# A nanobody against a bacterial DUF1878 domain-containing protein

The target is a bacterial DUF1878 domain-containing protein: MSIELQEQIDKLRYHVKMLAESVDYREHPIPALVIQMDWDDSDLNRAHDVFEKYDEKLEAGEAVNWHEFEHKLREEFSIGYQTVKSIIIAFYANHQWTNVCREYAKAYECVEFHHITRGEGDL

The starting binder is a nanobody, numbered sequentially along its chain: QVQLQESGGGLVQPGGSLRLSCAASGFTYGLPFMSWVRQAPGEGREWVSSIDLIVGSTYYADSVKGRFTIARDNVKNTLYLLMDSLKSDDTAVYYCARSNDGPSVDEVKYWGQGTQVTVSS

Modelled complex:
């Protein structure tokens, strides 16, 4: 990589850092998620595809095994159970896949999900 | 290229307080959790507390809940552990850690060098 290209990349990285530090993840959860996970648009689309599959199951009235849903996300992104919780919180805060997020949250009793399960609505 | 540097440890009497700091340098994207882990002499590493950088959720081991507070300064990329009501059982080397998942020592990708906390009775 040329020195000029590397300098341009370094400047862009600095600008991204400055922008990321100004982003309130409570108001802009999907940019925060994408940045902190180091995702590209393909990764975000794969996350949407998993949620969409399970939203379709809910709309069809199918019983959903939430351990299978969790396992699918963990396998897809090589992440752990707590990171799955963070993804749920981020999508719910962005008003995306809220039925999937709410039903998953109901399957677990944890403090992190109280704003989803108790109807408060905010992070 | 990620470096973690802890500070703030020391000698304190039971019931006292300390604030640990962890300065992180470099871009640490892809590792969305910062944690504190401690190790007492002759024992394994024990997870203490974590913060999720995606949504800000905080987690505490039962042994420290209500006494310790984890906090992050986004601008300085600095992690803090505020320790109150210290007990002799809290004596340990405290490590800062970065990982791709939360409360577990098994998912840690980067460790700091540690800072000694000693609570003398």
């Amino acid at each position: 990589m040329s020195i000029e290209l590397q300098e341009q990349i370094d400047k862009l990285r600095y600008h991204v850092k400055m922008l990321a530090e100004s982003v309130d993840y409570r108001e802009h959860p999907i940019p925060a998620l994408v940045i902190q996970m180091d995702w590209d648009d393909s990764d975000l689309n794969r996350a949407h595809d998993v949620f969409e599959k399970y939203d379709e199951k809910l709309e069809a009235g199918e019983a959903v095994n939430w351990h299978e849903f969790e396992h699918k996300l963990r396998e897809e992104f090589s992440i752990g159970y707590q990171t799955v919780k963070s993804i749920i919180i981020a999508f719910y805060a962005n008003h995306q896949w809220t039925n999937v997020c709410r039903e998953y949250a109901k399957a677990y009793e944890c403090v992190e999900f109280h704003h989803i399960t108790r109807g408060e609505g905010d992070l | 290229q990620v470096q973690l540097q802890e500070s703030g440890g020391g000698l304190v009497q039971p019931g006292g307080s300390l604030r640990l700091s962890c300065a992180a340098s470099g871009f640490t994207y892809g590792l969305p959790f910062m944690s504190w882990v401690r190790q007492a002499p002759g024992e394994g590493r024990e997870w203490v507390s974590s913060i999720d950088l995606i949504v800000g959720s905080t987690y505490y081991a039962d042994s420290v809940k209500g006494r310790f507070t984890i906090a992050r300064d986004n601008v300085k990329n600095t992690l803090y552990l505020l320790m109150d009501s210290l007990k002799s059982d809290d004596t340990a080397v405290y490590y800062c850690a970065r990982s791709n998942d939360g409360p577990s020592v098994d998912e840690v990708k980067y460790w700091g060098q540690g800072t000694q906390v000693t609570v003398s009775s």

Every structure and every change in binding described here comes from computation rather than measurement.

## The CDR1 and CDR3 loops

The first mutant carries F27L in CDR1, where the binder's phenylalanine rests against target R13. With F27L, the binder is predicted to bind about as tightly as before, so the starting design remains the baseline, the best design so far. Leucine still meets R13, suggesting that this contact needs no aromatic ring.

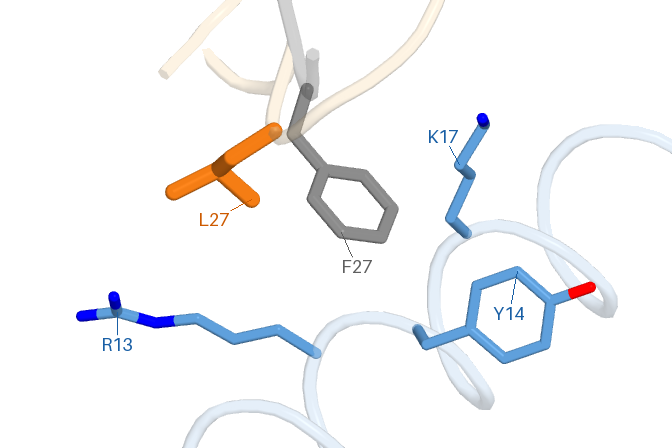
F27L beside target R13, Y14 and K17, with the old side chain gray, the new one orange and target residues blue. The close-ups each come from a single predicted structure, whose polar contacts are dashed; the text goes by what most predictions agree on, which may be fewer bonds.

P103L replaces a CDR3 proline lying against target Q82. This mutant has higher predicted affinity and becomes the baseline. Leucine keeps the same partner, while binder I54 and Y59 lose their packing against target Q36 and Q82, respectively. The contacts do not explain the gain.

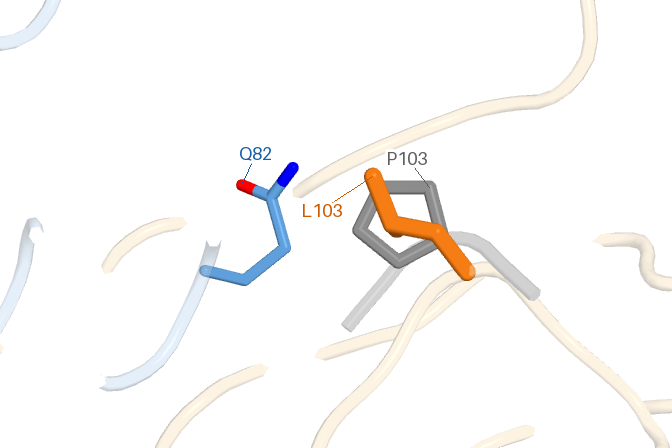
P103L next to target Q82.

D101F alters a CDR3 aspartate that sits against target G80 and Q82, hydrogen bonding to the backbone of Q82 and T83 and to the T83 side chain. Predicted binding weakens sharply, and the substitution is dropped. The mutant cannot be placed reliably on the target. A carboxylate is well suited to backbone NH groups and a hydroxyl, and a phenyl ring probably leaves these donors unsatisfied.

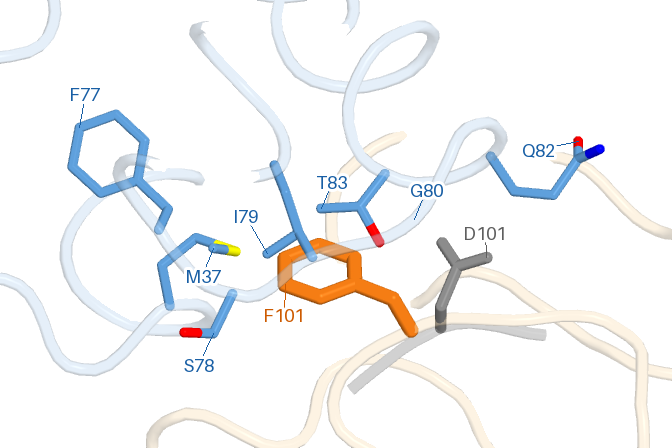
D101F laid onto the baseline pose, near target G80, Q82 and T83.

## The CDR2 tip and the CDR3 flank

V55I enlarges a CDR2 valine that touches target S86, I89 and A90. With V55I, the binder is expected to hold the target more tightly, and the substitution is kept. Isoleucine meets S86 and I89 but no longer A90, so the benefit may lie in a better nonpolar fit.

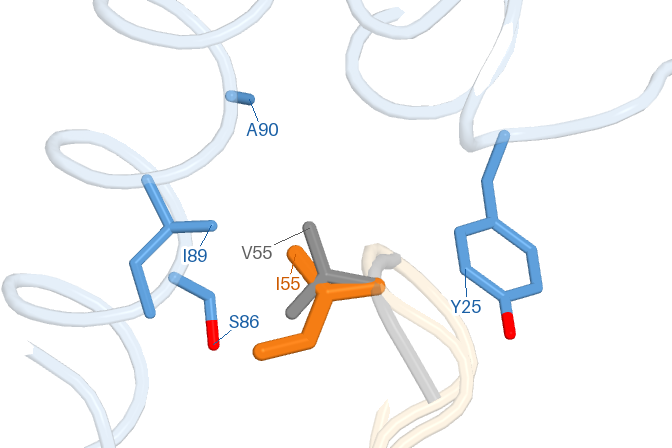
V55I among target Y25, S86, I89 and A90.

D106E lengthens a CDR3 residue that has no lasting contact with the target. Computed affinity is similar, and the baseline stands. Glutamate finds no steady partner either, as might be expected when the same charge is kept outside the interface.

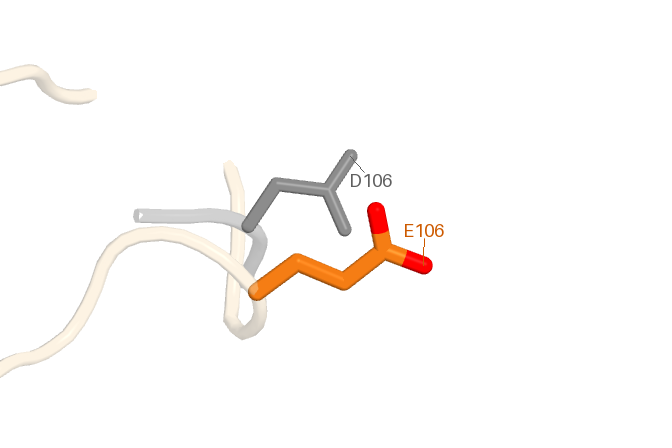
D106E, with no target residue near enough to be drawn.

## The surface around target A20, Q36 and D38

Y29K/G102T changes a CDR1 tyrosine lying across target A20, I35, Q36 and D38, and a CDR3 glycine that grazes target Q82. For this mutant, the predicted strength of binding falls steeply, and neither substitution is kept. No dependable bound arrangement emerges. Lost aromatic packing or a more constrained backbone beside binder D101 could each be responsible.

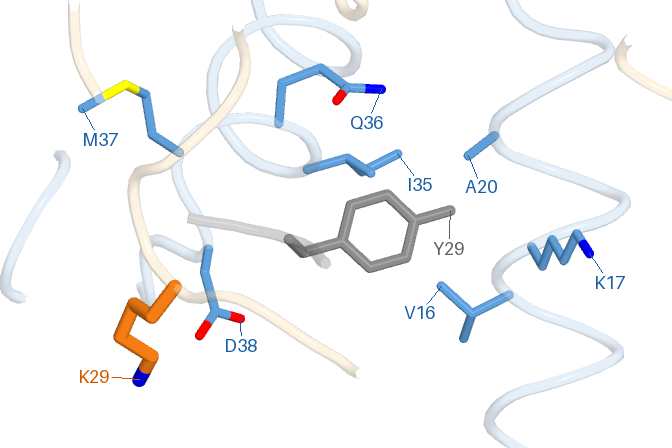
Y29K laid onto the baseline pose, near target A20, I35, Q36 and D38.

Y29F/L53N removes the hydroxyl from that same tyrosine and replaces a CDR2 leucine touching target Q36. With both, the modelled binder holds on about as tightly, leaving the baseline unchanged. F29 retains target I35 and D38 and trades A20 and Q36 for V16 and K17, while N53 still meets Q36. The ring alone may suffice at 29, although the substitutions could be offsetting each other.

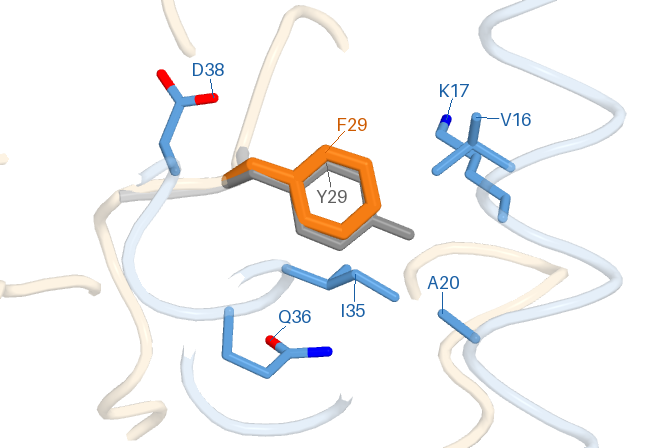
Y29F among target V16, K17, A20, I35, Q36 and D38.

G56R adds a long side chain where a CDR2 glycine only brushes target Y25. The mutant's predicted affinity is higher, making it the new baseline. Arginine hydrogen bonds to the backbone of target A20, so its likely advantage is reaching a carbonyl that glycine cannot.

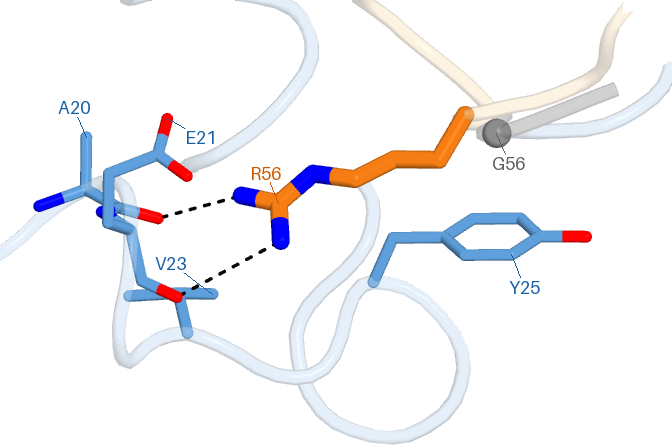
G56R near target A20, E21, V23 and Y25.

F27Y/L31F changes two CDR1 residues: F27 now lies against target R13 and D38, and L31 skims target Q36. For this pair, computed binding strength grows, and both are carried forward. Y27 preserves the packing and adds a hydrogen bond to D38, whereas F31 remains marginal. The new hydroxyl is a plausible cause, but neither substitution is tested alone.

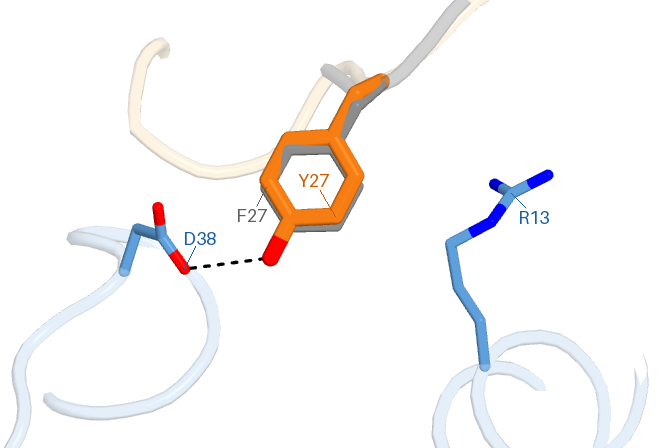
F27Y with target R13 and D38.

## The surface around target Q82 and S86

F33L removes a CDR1 ring that rests on target Q82 and T83. With F33L, the binder is predicted to bind less tightly, so phenylalanine stays. Leucine reaches only Q82, and binder D101 loses its hydrogen bonds to the backbone of Q82 and T83, bonding to that of target G80 instead. The ring may both cover T83 and help position D101.

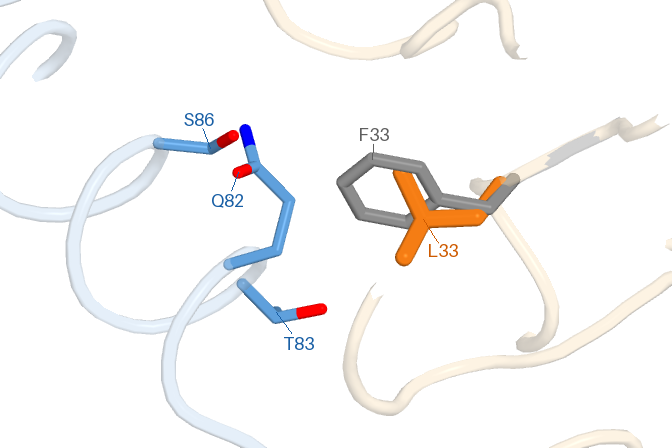
F33L beside target Q82, T83 and S86.

I54F enlarges a CDR2 isoleucine nestled among target L33, Q36, M37 and S86. The mutant has far lower modelled affinity and is discarded. The ring picks up target Y25, A32 and A90 but loses M37, and binder Y29, P32 and F33 each give up packing. It probably wedges CDR1 away, so a residue can touch more while the whole interface fits worse.

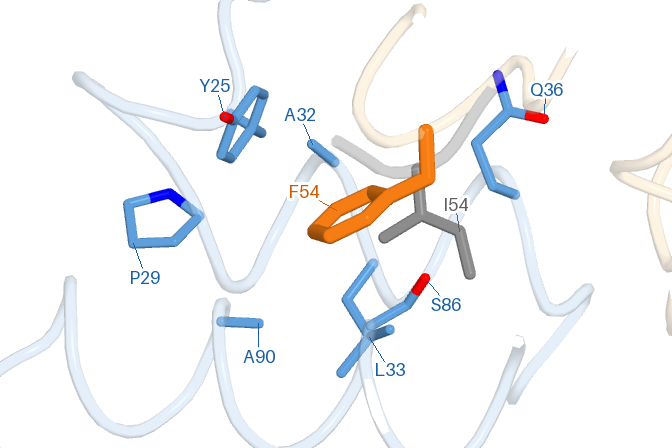
I54F among target Y25, A32, L33, Q36, S86 and A90.

I55R/Y59W alters two CDR2 residues. I55 touches target S86 and I89 and bonds through its backbone to Y25, while Y59 leans on target E112 and hydrogen bonds to it. Predicted binding strength shrinks, and the pair is set aside. R55 forms a salt bridge with E112 and hydrogen bonds to S86 and the Q82 backbone, but it leaves I89 and approaches the positive target K85. W59 makes scant contact. Repulsion, lost packing or the missing tyrosine bond may outweigh the new polar contacts.

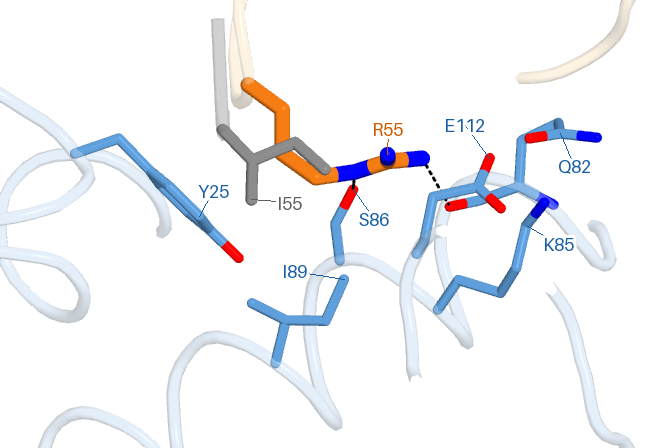
I55R near target Y25, Q82, K85, S86, I89 and E112.

D52I replaces a CDR2 aspartate that hydrogen bonds to target S86. With D52I, the binder is expected to bind much less tightly, and aspartate is retained. Isoleucine merely grazes target Q82 and S86, and contacts made by binder Y29, P32 and D101 also lapse. The bond to serine seems to help seat the surrounding loops.

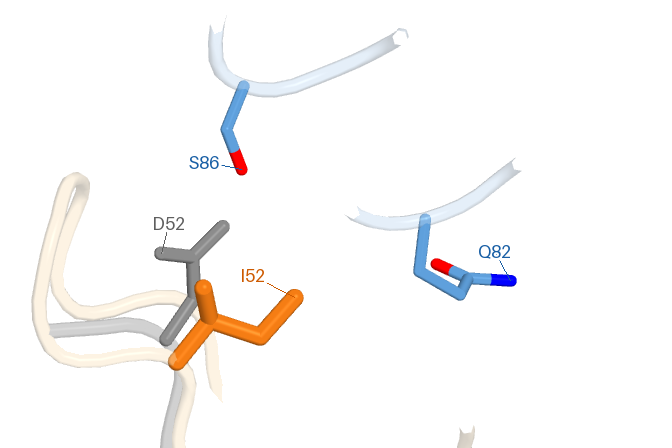
D52I beside target Q82 and S86.

## Backbone contacts and neighbouring side chains

G30V/D101Y changes a CDR1 glycine bonded backbone to backbone with target Q36, along with the aspartate that grips target G80 through T83. Predicted affinity is far below the baseline's, and both are rejected. There is no trustworthy pose to inspect. As with D101F, losing the carboxylate could account for the result, leaving the effect of G30V unknown.

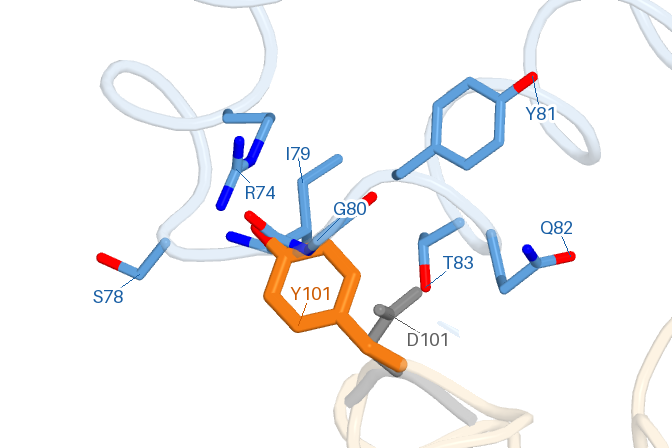
D101Y laid onto the baseline pose, near target G80, Y81, Q82 and T83.

I55D puts a charge in place of the isoleucine that contacts target Y25, S86 and I89. For this mutant, computed binding strength declines, so isoleucine stays. Aspartate has only a faint contact with Y25, while binder I54 loses target S86 and binder Y59 loses its bond to E112. A short, charged side chain probably suits the nonpolar I89 poorly.

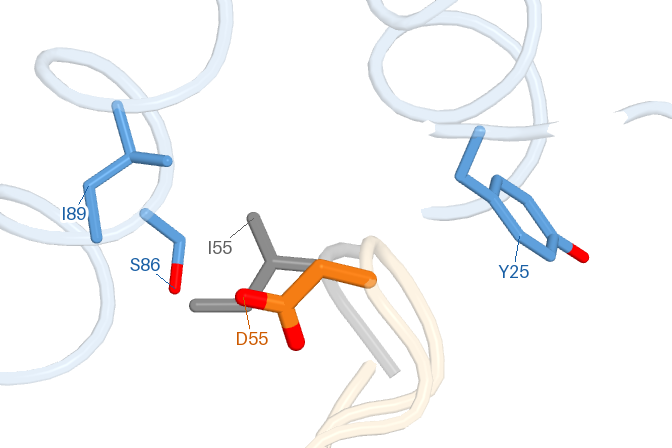
I55D near target Y25, S86 and I89.

Y27K/I54F replaces the tyrosine on target R13 and D38 and the isoleucine among target L33, Q36, M37 and S86. With these, the binder is predicted to bind far less tightly, and the baseline holds. K27 makes a salt bridge with D38 but leaves R13, while F54 again loses M37 and packing by binder P32 and F33 lapses. Since I54F alone is also very damaging, it may explain the loss, which the salt bridge does not rescue.

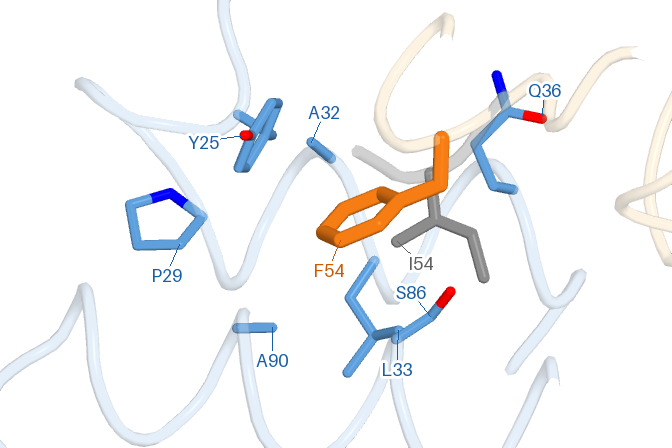
I54F in the double mutant, among target Y25, A32, L33, Q36, S86 and A90.

## The whole interface

The best design carries F27Y/L31F/V55I/G56R/P103L. Its interface is modelled with confidence, and its predicted binding is far better than that of the starting nanobody.

Its sequence is: QVQLQESGGGLVQPGGSLRLSCAASGYTYGFPFMSWVRQAPGEGREWVSSIDLIIRSTYYADSVKGRFTIARDNVKNTLYLLMDSLKSDDTAVYYCARSNDGLSVDEVKYWGQGTQVTVSS

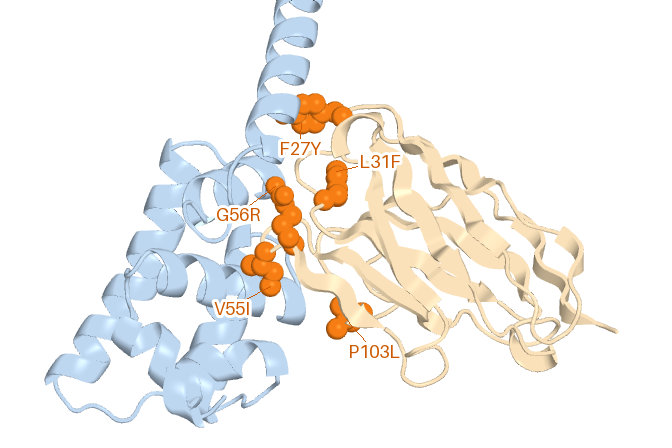
The final complex, with the target pale blue, the binder pale orange and side chains that differ from the start as orange spheres.

The predictions favor a binder with two small polar anchors: D101 against the target's Y81–T83 backbone and T83 hydroxyl, and D52 at target S86. Around them, they favor branched nonpolar side chains, with I54 against target L33 and M37 and I55 against I89, and the ring of F33 over target Q82 and T83. Arginine at binder position 56, reaching the target's A20 backbone, and leucine at 103 each improve predicted binding.

Support is less direct for Y27 at target D38, for F31, for a ring at 29 and for Y59 at target E112, because it comes from paired substitutions. The changes to avoid, on these predictions, are hydrophobic replacements for either anchoring aspartate, a bulky ring at 54, a smaller side chain such as leucine at 33, and a negative, or possibly any, charge at 55.